Design review of a minibinder against a Methanobacteriales JAB domain protein

The target was a JAB domain-containing protein from Methanobacteriales, and the sequence used may represent just one domain of it.

Target sequence: MGLIERILDFMGVKPVRRVLIDSDVIEEALEIARRSHPHEFVALLEGKQEGDALHITGLIFLPSRTSDEGAVMDVLMLPPFTGTVGSVHSHPGPSNLPSGADMQFFSKNGLFHMIIAHPYTVETIAAYTRQGVPVGFEVV

Starting 63-residue minibinder: RARAIKAMYDQHPSAMREARAIRSWREGDYVYVEVYFDNPDSDSLRREVYVLDLRTGELRRIL

This is the structural model for those sequences.
Amino acid sequence: MGLIERILDFMGVKPVRRVLIDSDVIEEALEIARRSHPHEFVALLEGKQEGDALHITGLIFLPSRTSDEGAVMDVLMLPPFTGTVGSVHSHPGPSNLPSGADMQFFSKNGLFHMIIAHPYTVETIAAYTRQGVPVGFEVV
Amino acid sequence: RARAIKAMYDQHPSAMREARAIRSWREGDYVYVEVYFDNPDSDSLRREVYVLDLRTGELRRIL
């Protein structure tokens, strides 16, 4: 364990090693994506870090923030949304790879990001870190 | 949650289209849906709250 890791541990900050997502959050996101097709939808992810696990327990759908050119969130969230940890958005095509605009958005907007591609099934979901690096998750 | 979102689209499509933000959560047999709207006469958002009773399938506005 390096010096920086020891300082963070002393301060009670733990790195995220696992991401857990409630199954009904996944199902809600898929329903919204299907209802929004062929327009992209965007939502913020609600969650809480419990030890080294990030547990995603909800989403905040932002209907007025969708666009044909991809999701660019001009998000000024109200204080009740202090538990947001990331984002999810959809692509009307088959690719769940992030665009340049997606990468910029991820870097500014939380720890964990998902893209759902057409036809909007669990298998079409890809997840990414703030830096746009592929990351896994578990559905619980 | 997907059931509540589906019910909201089916029964309150205007609210779903006009909303600034929509949030839901489950408590036991109930799913709550908060819908936030712009308020042109105030700096504060206006909200409506709905509840779906999972036992009956009934969606009701409570705020």

The site on the target combined a helix bearing Asp24, Glu27, Glu28, Glu31, Ile32 and Arg35 with a strand running from Thr57 to Phe61. Around these lay Glu46, Pro63 and a stretch from Val75 to Phe81. The starting binder set its N-terminus and first helix against the target's helix, and its first strand alongside the target's strand. All structures, and all judgments of whether binding rose, fell or held, came from computation rather than measurement. Each variant was made from the running best, initially the starting design, and compared with it. Swaps always refer to binder residues.

R1Q/I22R/R23E was predicted to diminish binding greatly, and the variant could not be placed reliably on the target. In the starting design, binder Arg1 formed a salt bridge with target Asp24 and a hydrogen bond to the Thr57 backbone. Binder Ile22 lay against target Phe61 and Pro63, while Arg23 paired with target Glu46. Putting a charge on a nonpolar patch and an acid beside an acid were both plausible liabilities, but their effects could not be separated.

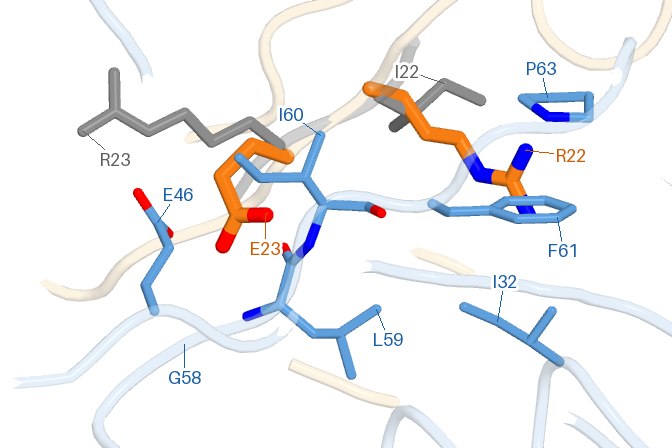
R23E and I22R, overlaid on the earlier design's pose near Glu46, Ile60, Phe61 and Pro63, with old side chains gray, new ones orange and target residues blue. Each close-up shows one of several predicted models, with close polar atoms joined by dashes; only those that persist from model to model count as bonds in the text.

A large loss of binding was also predicted for R1Y/A19G/L45A. Binder Tyr1 still touched target Asp24, but lacked arginine's salt bridge, its contact with Glu28 and its bond to Thr57. Gly19 only grazed target Pro63 and Ser64, as alanine had, and shortening Leu45 removed a contact with target Leu78. Any of these swaps could have contributed.

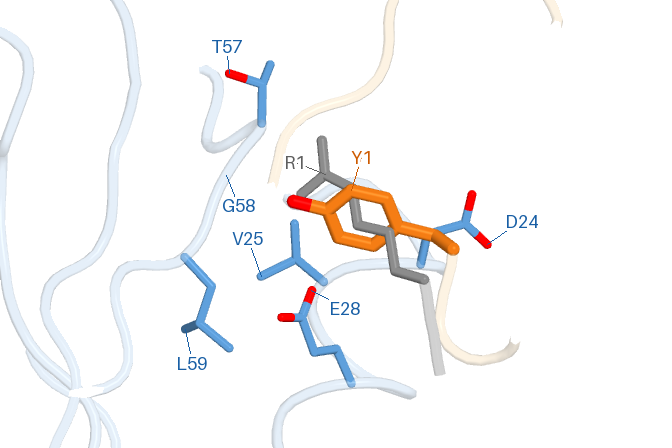
R1Y beside target Asp24, Glu28 and Thr57.

R20M left predicted binding essentially unchanged. Binder Arg20 had sat near the like charge of target Arg65, and methionine removed that pairing while only brushing the stretch from Phe61 to Arg65. Binder Arg23 also lost its close packing with target Glu46. Relieving the apparent repulsion brought no net benefit, and the swap was not kept.

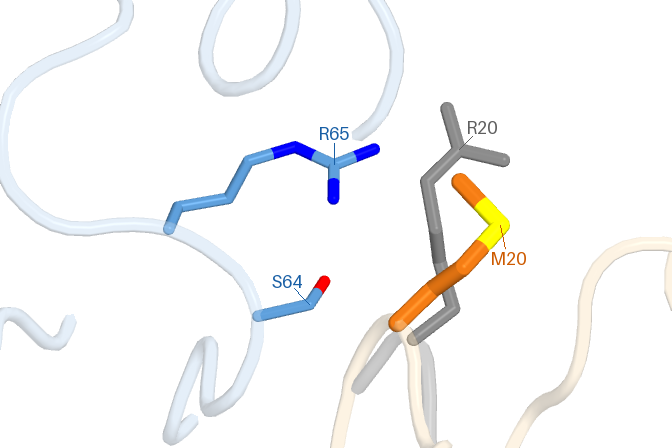
R20M near target Ser64 and Arg65.

With R1N/R20H/A21T, predicted binding diminished sharply and no dependable binding mode emerged. Asparagine offered neither the reach nor the charge that binder Arg1 had brought to target Asp24 and Glu28. Threonine put a branched, polar group where binder Ala21 had met target Phe81. With position 20 changed too, the cause remained open.

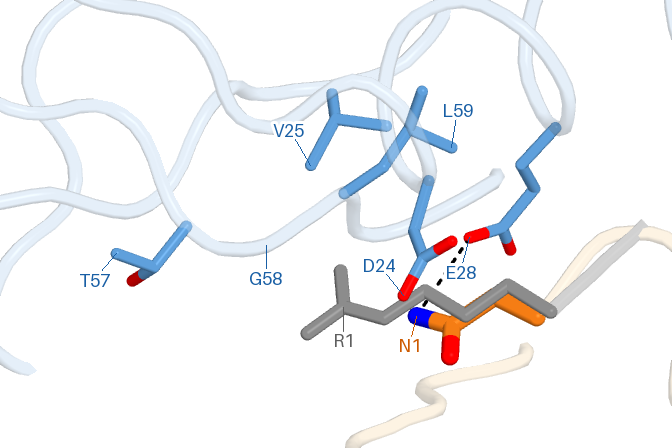
R1N with target Asp24, Glu28 and Thr57.

I22M/R23M/Y36E was predicted to diminish binding severely, again leaving the complex uncertain. The swaps replaced the branched binder side chain against target Phe61 and Pro63, removed the positive partner of target Glu46, and substituted an acid for the ring touching target Phe81. No one swap could be singled out.

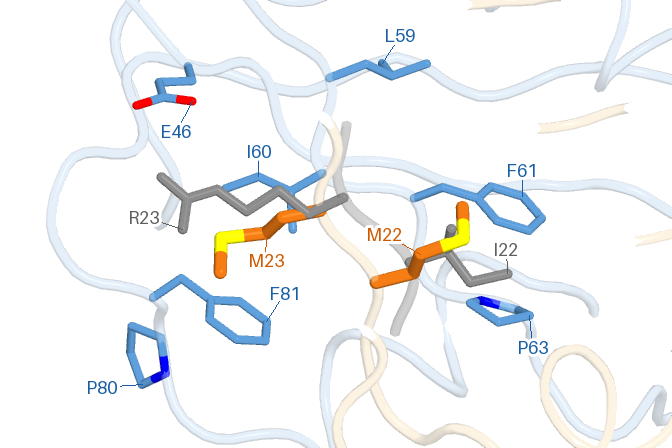
I22M and R23M near target Glu46, Phe61, Pro63 and Phe81.

Y9S was predicted to diminish binding. The ring of binder Tyr9 had rested against target Arg35, which the much shorter serine scarcely reached. Binder Ala4 and Ile5 gained backbone hydrogen bonds to target Glu28, while Ser24 lost its bond to that residue. The new bonds apparently did not make up for the missing ring.

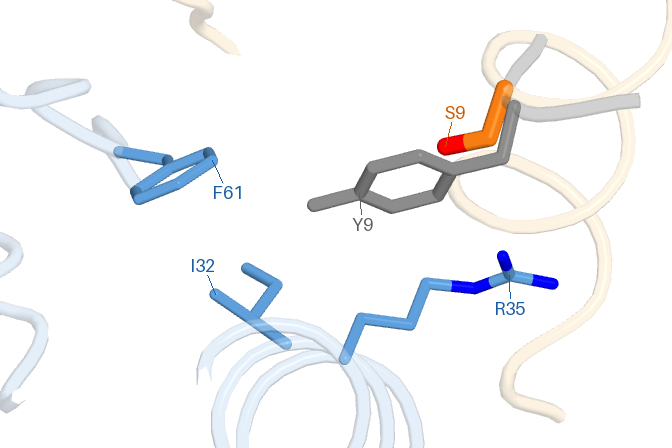
Y9S facing target Ile32, Arg35 and Phe61.

For Y9N, the predicted drop in binding was steep, with no trustworthy placement of the binder. Like serine, asparagine is small and polar, so it probably could not replace an aromatic face against target Arg35. The contacts did not explain why it fared worse than serine.

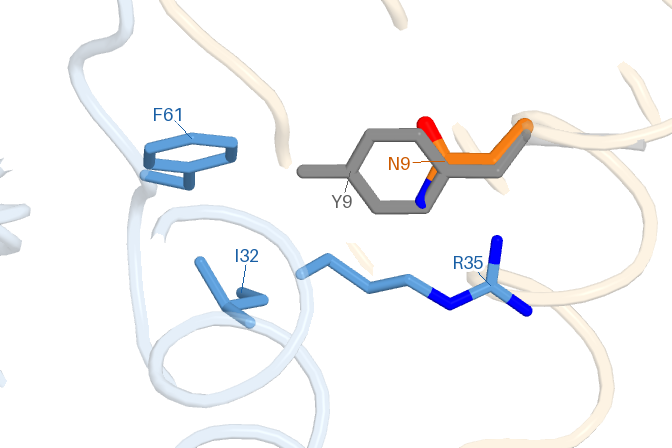
Y9N overlaid on the earlier design's pose, with target Ile32, Arg35 and Phe61.

R20Y made no appreciable difference to predicted binding. Tyrosine removed the positive charge near target Arg65 and settled against target Val75 instead. Together with the methionine result, this suggested that binder position 20 tolerated quite different side chains without gaining from them. The starting design remained the running best.

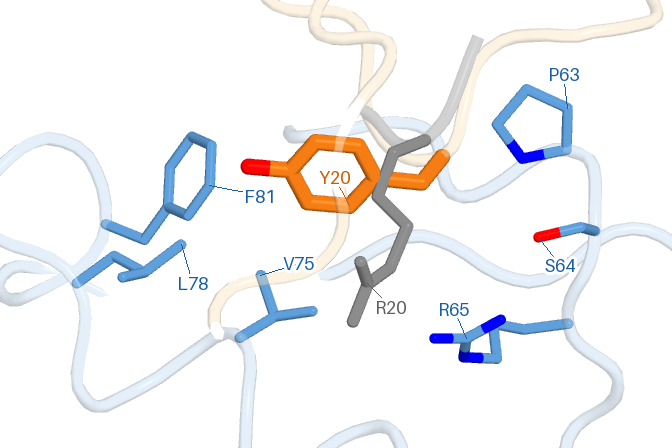
R20Y among target Pro63, Arg65, Val75 and Leu78.

A19I was predicted to diminish binding heavily, and its position on the target was unresolved. Binder Ala19, in a loop just before the first strand, had made only glancing contact with target Pro63 and Ser64. A bulky, branched residue may have crowded this spot or strained the loop, though the contacts could not establish either.

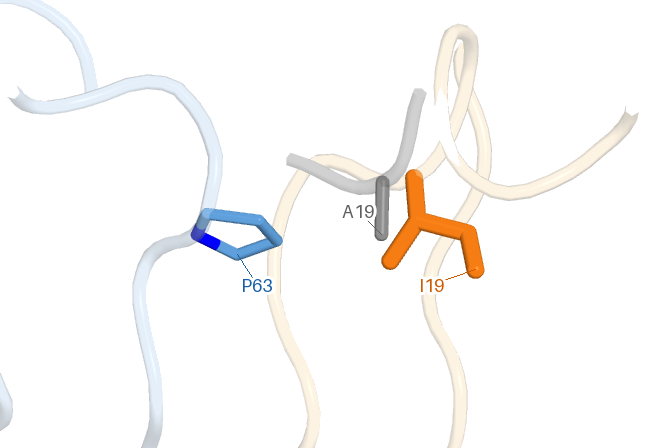
A19I next to target Pro63.

I22T likewise brought a large predicted loss of binding and no credible docked structure. Binder Ile22 had shared a backbone hydrogen bond with target Phe61 while its side chain covered Phe61 and Pro63. Threonine keeps the branching but is smaller and carries a hydroxyl, so this strand pairing seemed to need nonpolar support from the side chain.

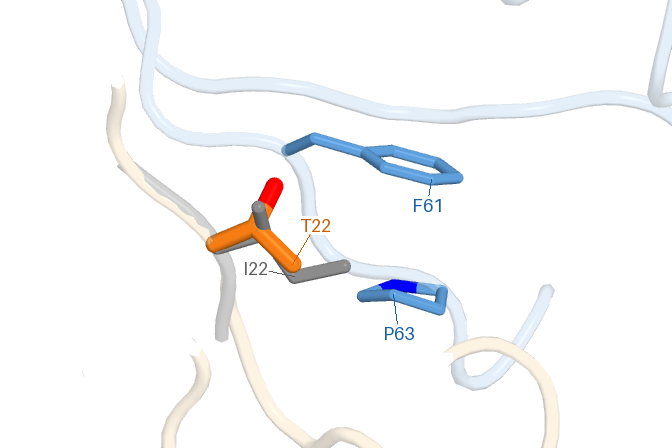
I22T beside target Phe61 and Pro63.

Y9F was predicted to boost binding. Whereas binder Tyr9 had leaned on target Arg35, phenylalanine kept that contact and also reached target Ile32 and Phe61. Removing the hydroxyl probably let the ring settle into this largely nonpolar spot, consistent with the poor showing of serine and asparagine. Although binder Leu45 lost contact with target Leu78, this variant became the running best.

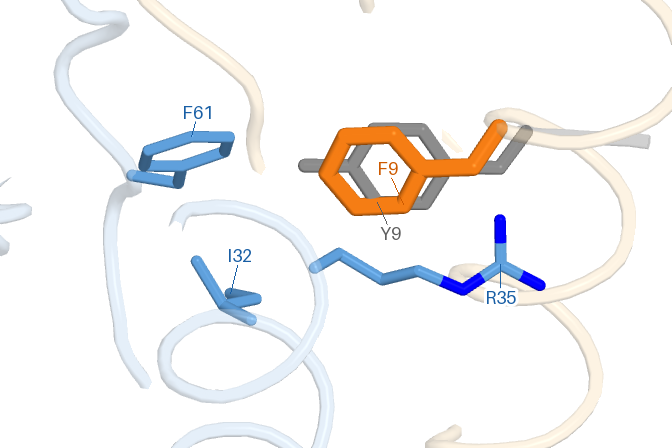
Y9F with target Ile32, Arg35 and Phe61.

R1K/R3E/S24T gave a large predicted boost in binding. Binder Lys1 retained the contacts with target Asp24 and Glu28 and the hydrogen bond to the Thr57 backbone, though not the salt bridge that arginine had been making with Glu28. Binder Thr24 kept serine's hydrogen bond to target Glu28 and added packing against it, while position 3 had no lasting target contact before or after. Elsewhere, binder Ile5 gained contacts with target Glu31 and Ile32, and Lys6 no longer sat near the like charge of target Arg35. The helix may have seated more snugly, but no individual swap could be credited. All three were carried forward with Y9F as the running best.

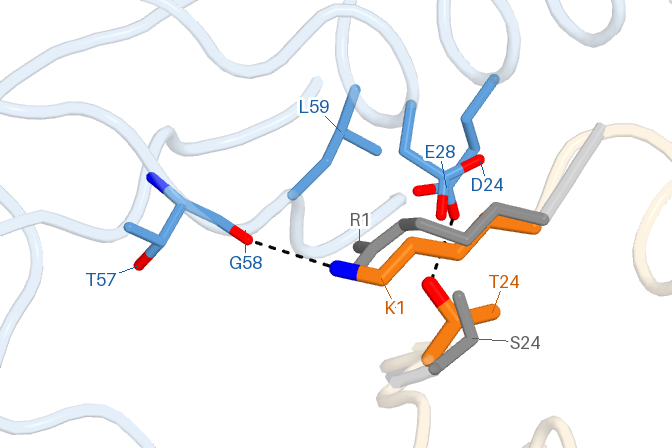
R1K and S24T near target Asp24, Glu28 and Thr57.

K6Y was predicted to diminish binding substantially. Binder Lys6 had lain against target Glu31, whereas tyrosine turned to Arg35. Binder Ala2 shifted from target Glu27 to Glu31, Ile5 lost Glu31, and Arg23 lost target Ile60. This suggested that the ring displaced the helix, and that a flexible, positive side chain better suited the acidic surface.

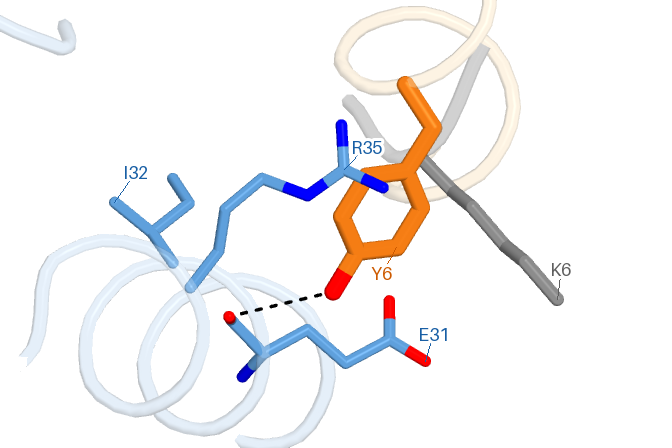
K6Y near target Glu31, Ile32 and Arg35.

Predicted binding fell steeply with I5H/R20Y/R23K. Binder His5 hydrogen-bonded to target Glu28 and touched Ile32 and Phe61, but gave up isoleucine's contact with Glu31. Tyr20 lay against target Val75, as Arg20 did in the running best. Lys23 preserved the salt bridge to target Glu46 but lost arginine's contacts with Ile60 and Phe81, and Thr24 lost its packing against target Glu28. Since R20Y had earlier been neutral, the other two swaps were the likelier causes.

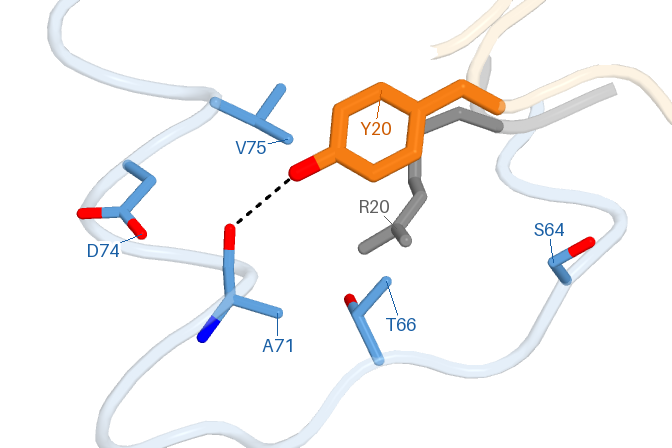
R20Y with target Ser64, Ala71, Asp74 and Val75.

I22F was predicted to diminish binding markedly. Binder Phe22 maintained the backbone hydrogen bond and side-chain contact with target Phe61 but lost Pro63, while binder Lys6 picked up target Arg35. Considered alongside threonine, this implied that the position needed isoleucine's shape as well as its nonpolar character.

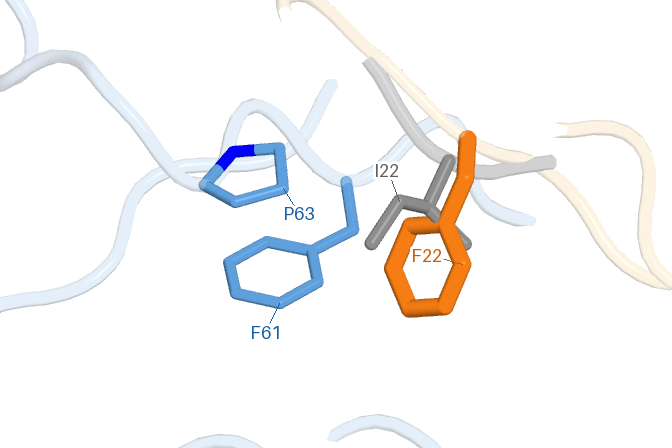
I22F against target Phe61, with Pro63 also shown.

A2R/R20Y/R23N produced a major predicted loss of binding, with no convincing arrangement of the complex. Binder Ala2 had fitted against target Glu27, where arginine offered a complementary charge but much more bulk. Asparagine lacked the charge and length with which binder Arg23 had engaged target Glu46, Ile60 and Phe81. Either swap seemed a likelier cause than R20Y, though neither was tested alone.

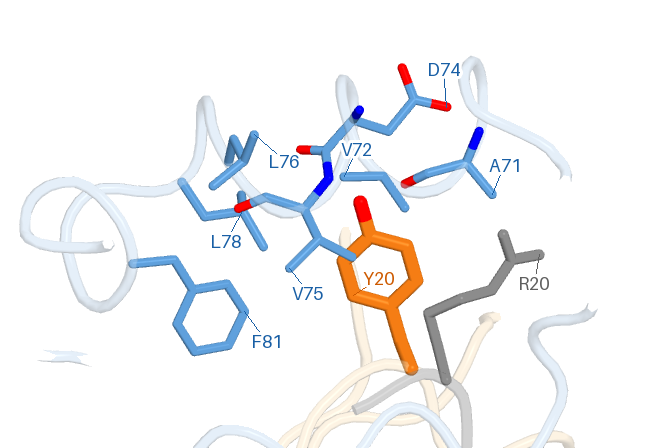
R20Y overlaid on the earlier design's pose, near target Ala71, Val75, Leu78 and Phe81.

I5R was predicted to diminish binding greatly. Binder Ile5 had nestled among target Glu28, Glu31 and Ile32, and arginine formed salt bridges to both glutamates while still touching Ile32. However, binder Lys1 lost its bond to the Thr57 backbone and traded packing against target Asp24 for a salt bridge. Ala2 also left target Glu27, while Leu45 gained target Pro79. The new charge pairs apparently came at the expense of a well-seated N-terminus.

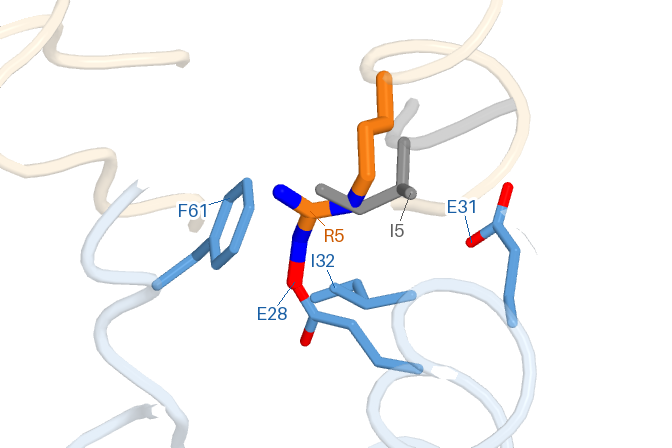
I5R among target Glu28, Glu31, Ile32 and Phe61.

K1R/F37L/R46Y diminished predicted binding. Binder Arg1 kept lysine's contacts and added target Val25, along with salt bridges to Asp24 and Glu28. Binder positions 37 and 46, both in strands, had no sustained target contact with either side chain. The contacts therefore did not explain the loss, which might have arisen within the binder's own fold.

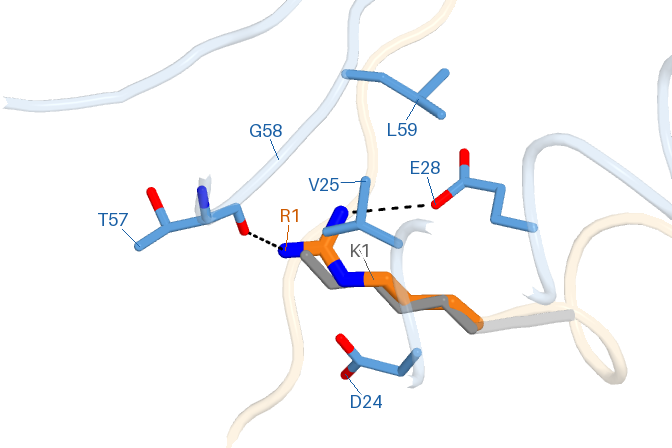
K1R near target Asp24, Val25, Glu28 and Thr57.

K1Q, too, was predicted to diminish binding. Binder Gln1 still lay against target Asp24 and Glu28 but lost the hydrogen bond to the Thr57 backbone, and a new salt bridge from binder Arg26 to target Asp24 did not compensate. A long, positive side chain appeared to suit this acidic corner better than a neutral amide.

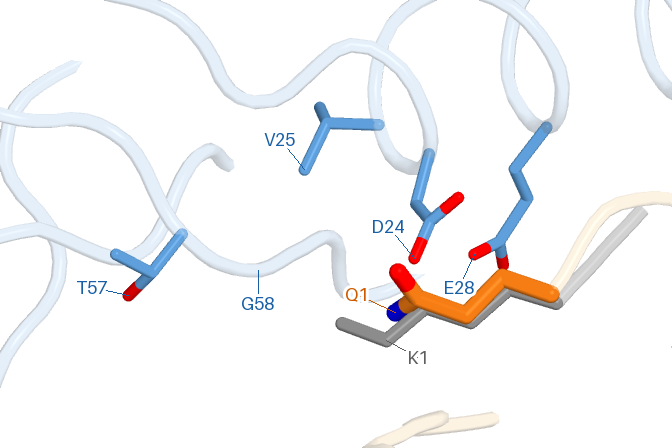
K1Q beside target Asp24, Glu28 and Thr57.

The best design overall combined Y9F with R1K/R3E/S24T. It was predicted to bind far better than the starting design, and its interface was modelled with confidence.

Final sequence: KAEAIKAMFDQHPSAMREARAIRTWREGDYVYVEVYFDNPDSDSLRREVYVLDLRTGELRRIL

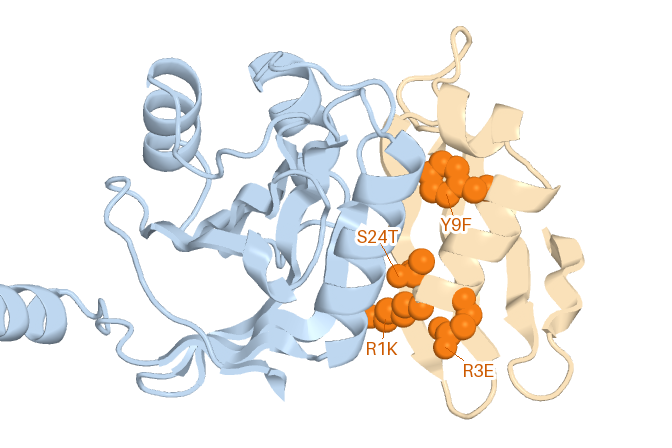
The whole final complex, with the target pale blue, the binder pale orange and side chains that differ from the start as orange spheres.

Along the target's helix, the predictions favored a long, positive residue at binder position 1, able to reach the Thr57 backbone beside Asp24 and Glu28. They favored compact, nonpolar Ile5 against target Glu28, Glu31 and Ile32, flexible Lys6 by Glu31, and a phenylalanine ring at position 9 between Arg35 and Phe61. Binder Thr24 bonded to and packed against target Glu28, although its benefit was never isolated. The salt bridge from binder Asp10 to target Arg35 persisted but went untested.

Along the target's strand, the predictions favored Ile22, pairing with the Phe61 backbone and covering both Phe61 and Pro63. Arg23 appeared worth keeping for its combination of charge toward target Glu46 and packing against Ile60 and Phe81, though it was only ever replaced alongside other swaps. Binder Ala21 and Tyr36 also contacted target Phe81, and position 20 was tolerant.

The predictions argued against small polar residues at position 9, a bulky branched one at 19, tyrosine at 6, arginine at 5, and either threonine or phenylalanine at 22. Acidic as the target's helix was, extra salt bridges did not ensure better predicted binding, and the favored design was one that preserved close nonpolar fit and its hydrogen bonds to the target's backbone.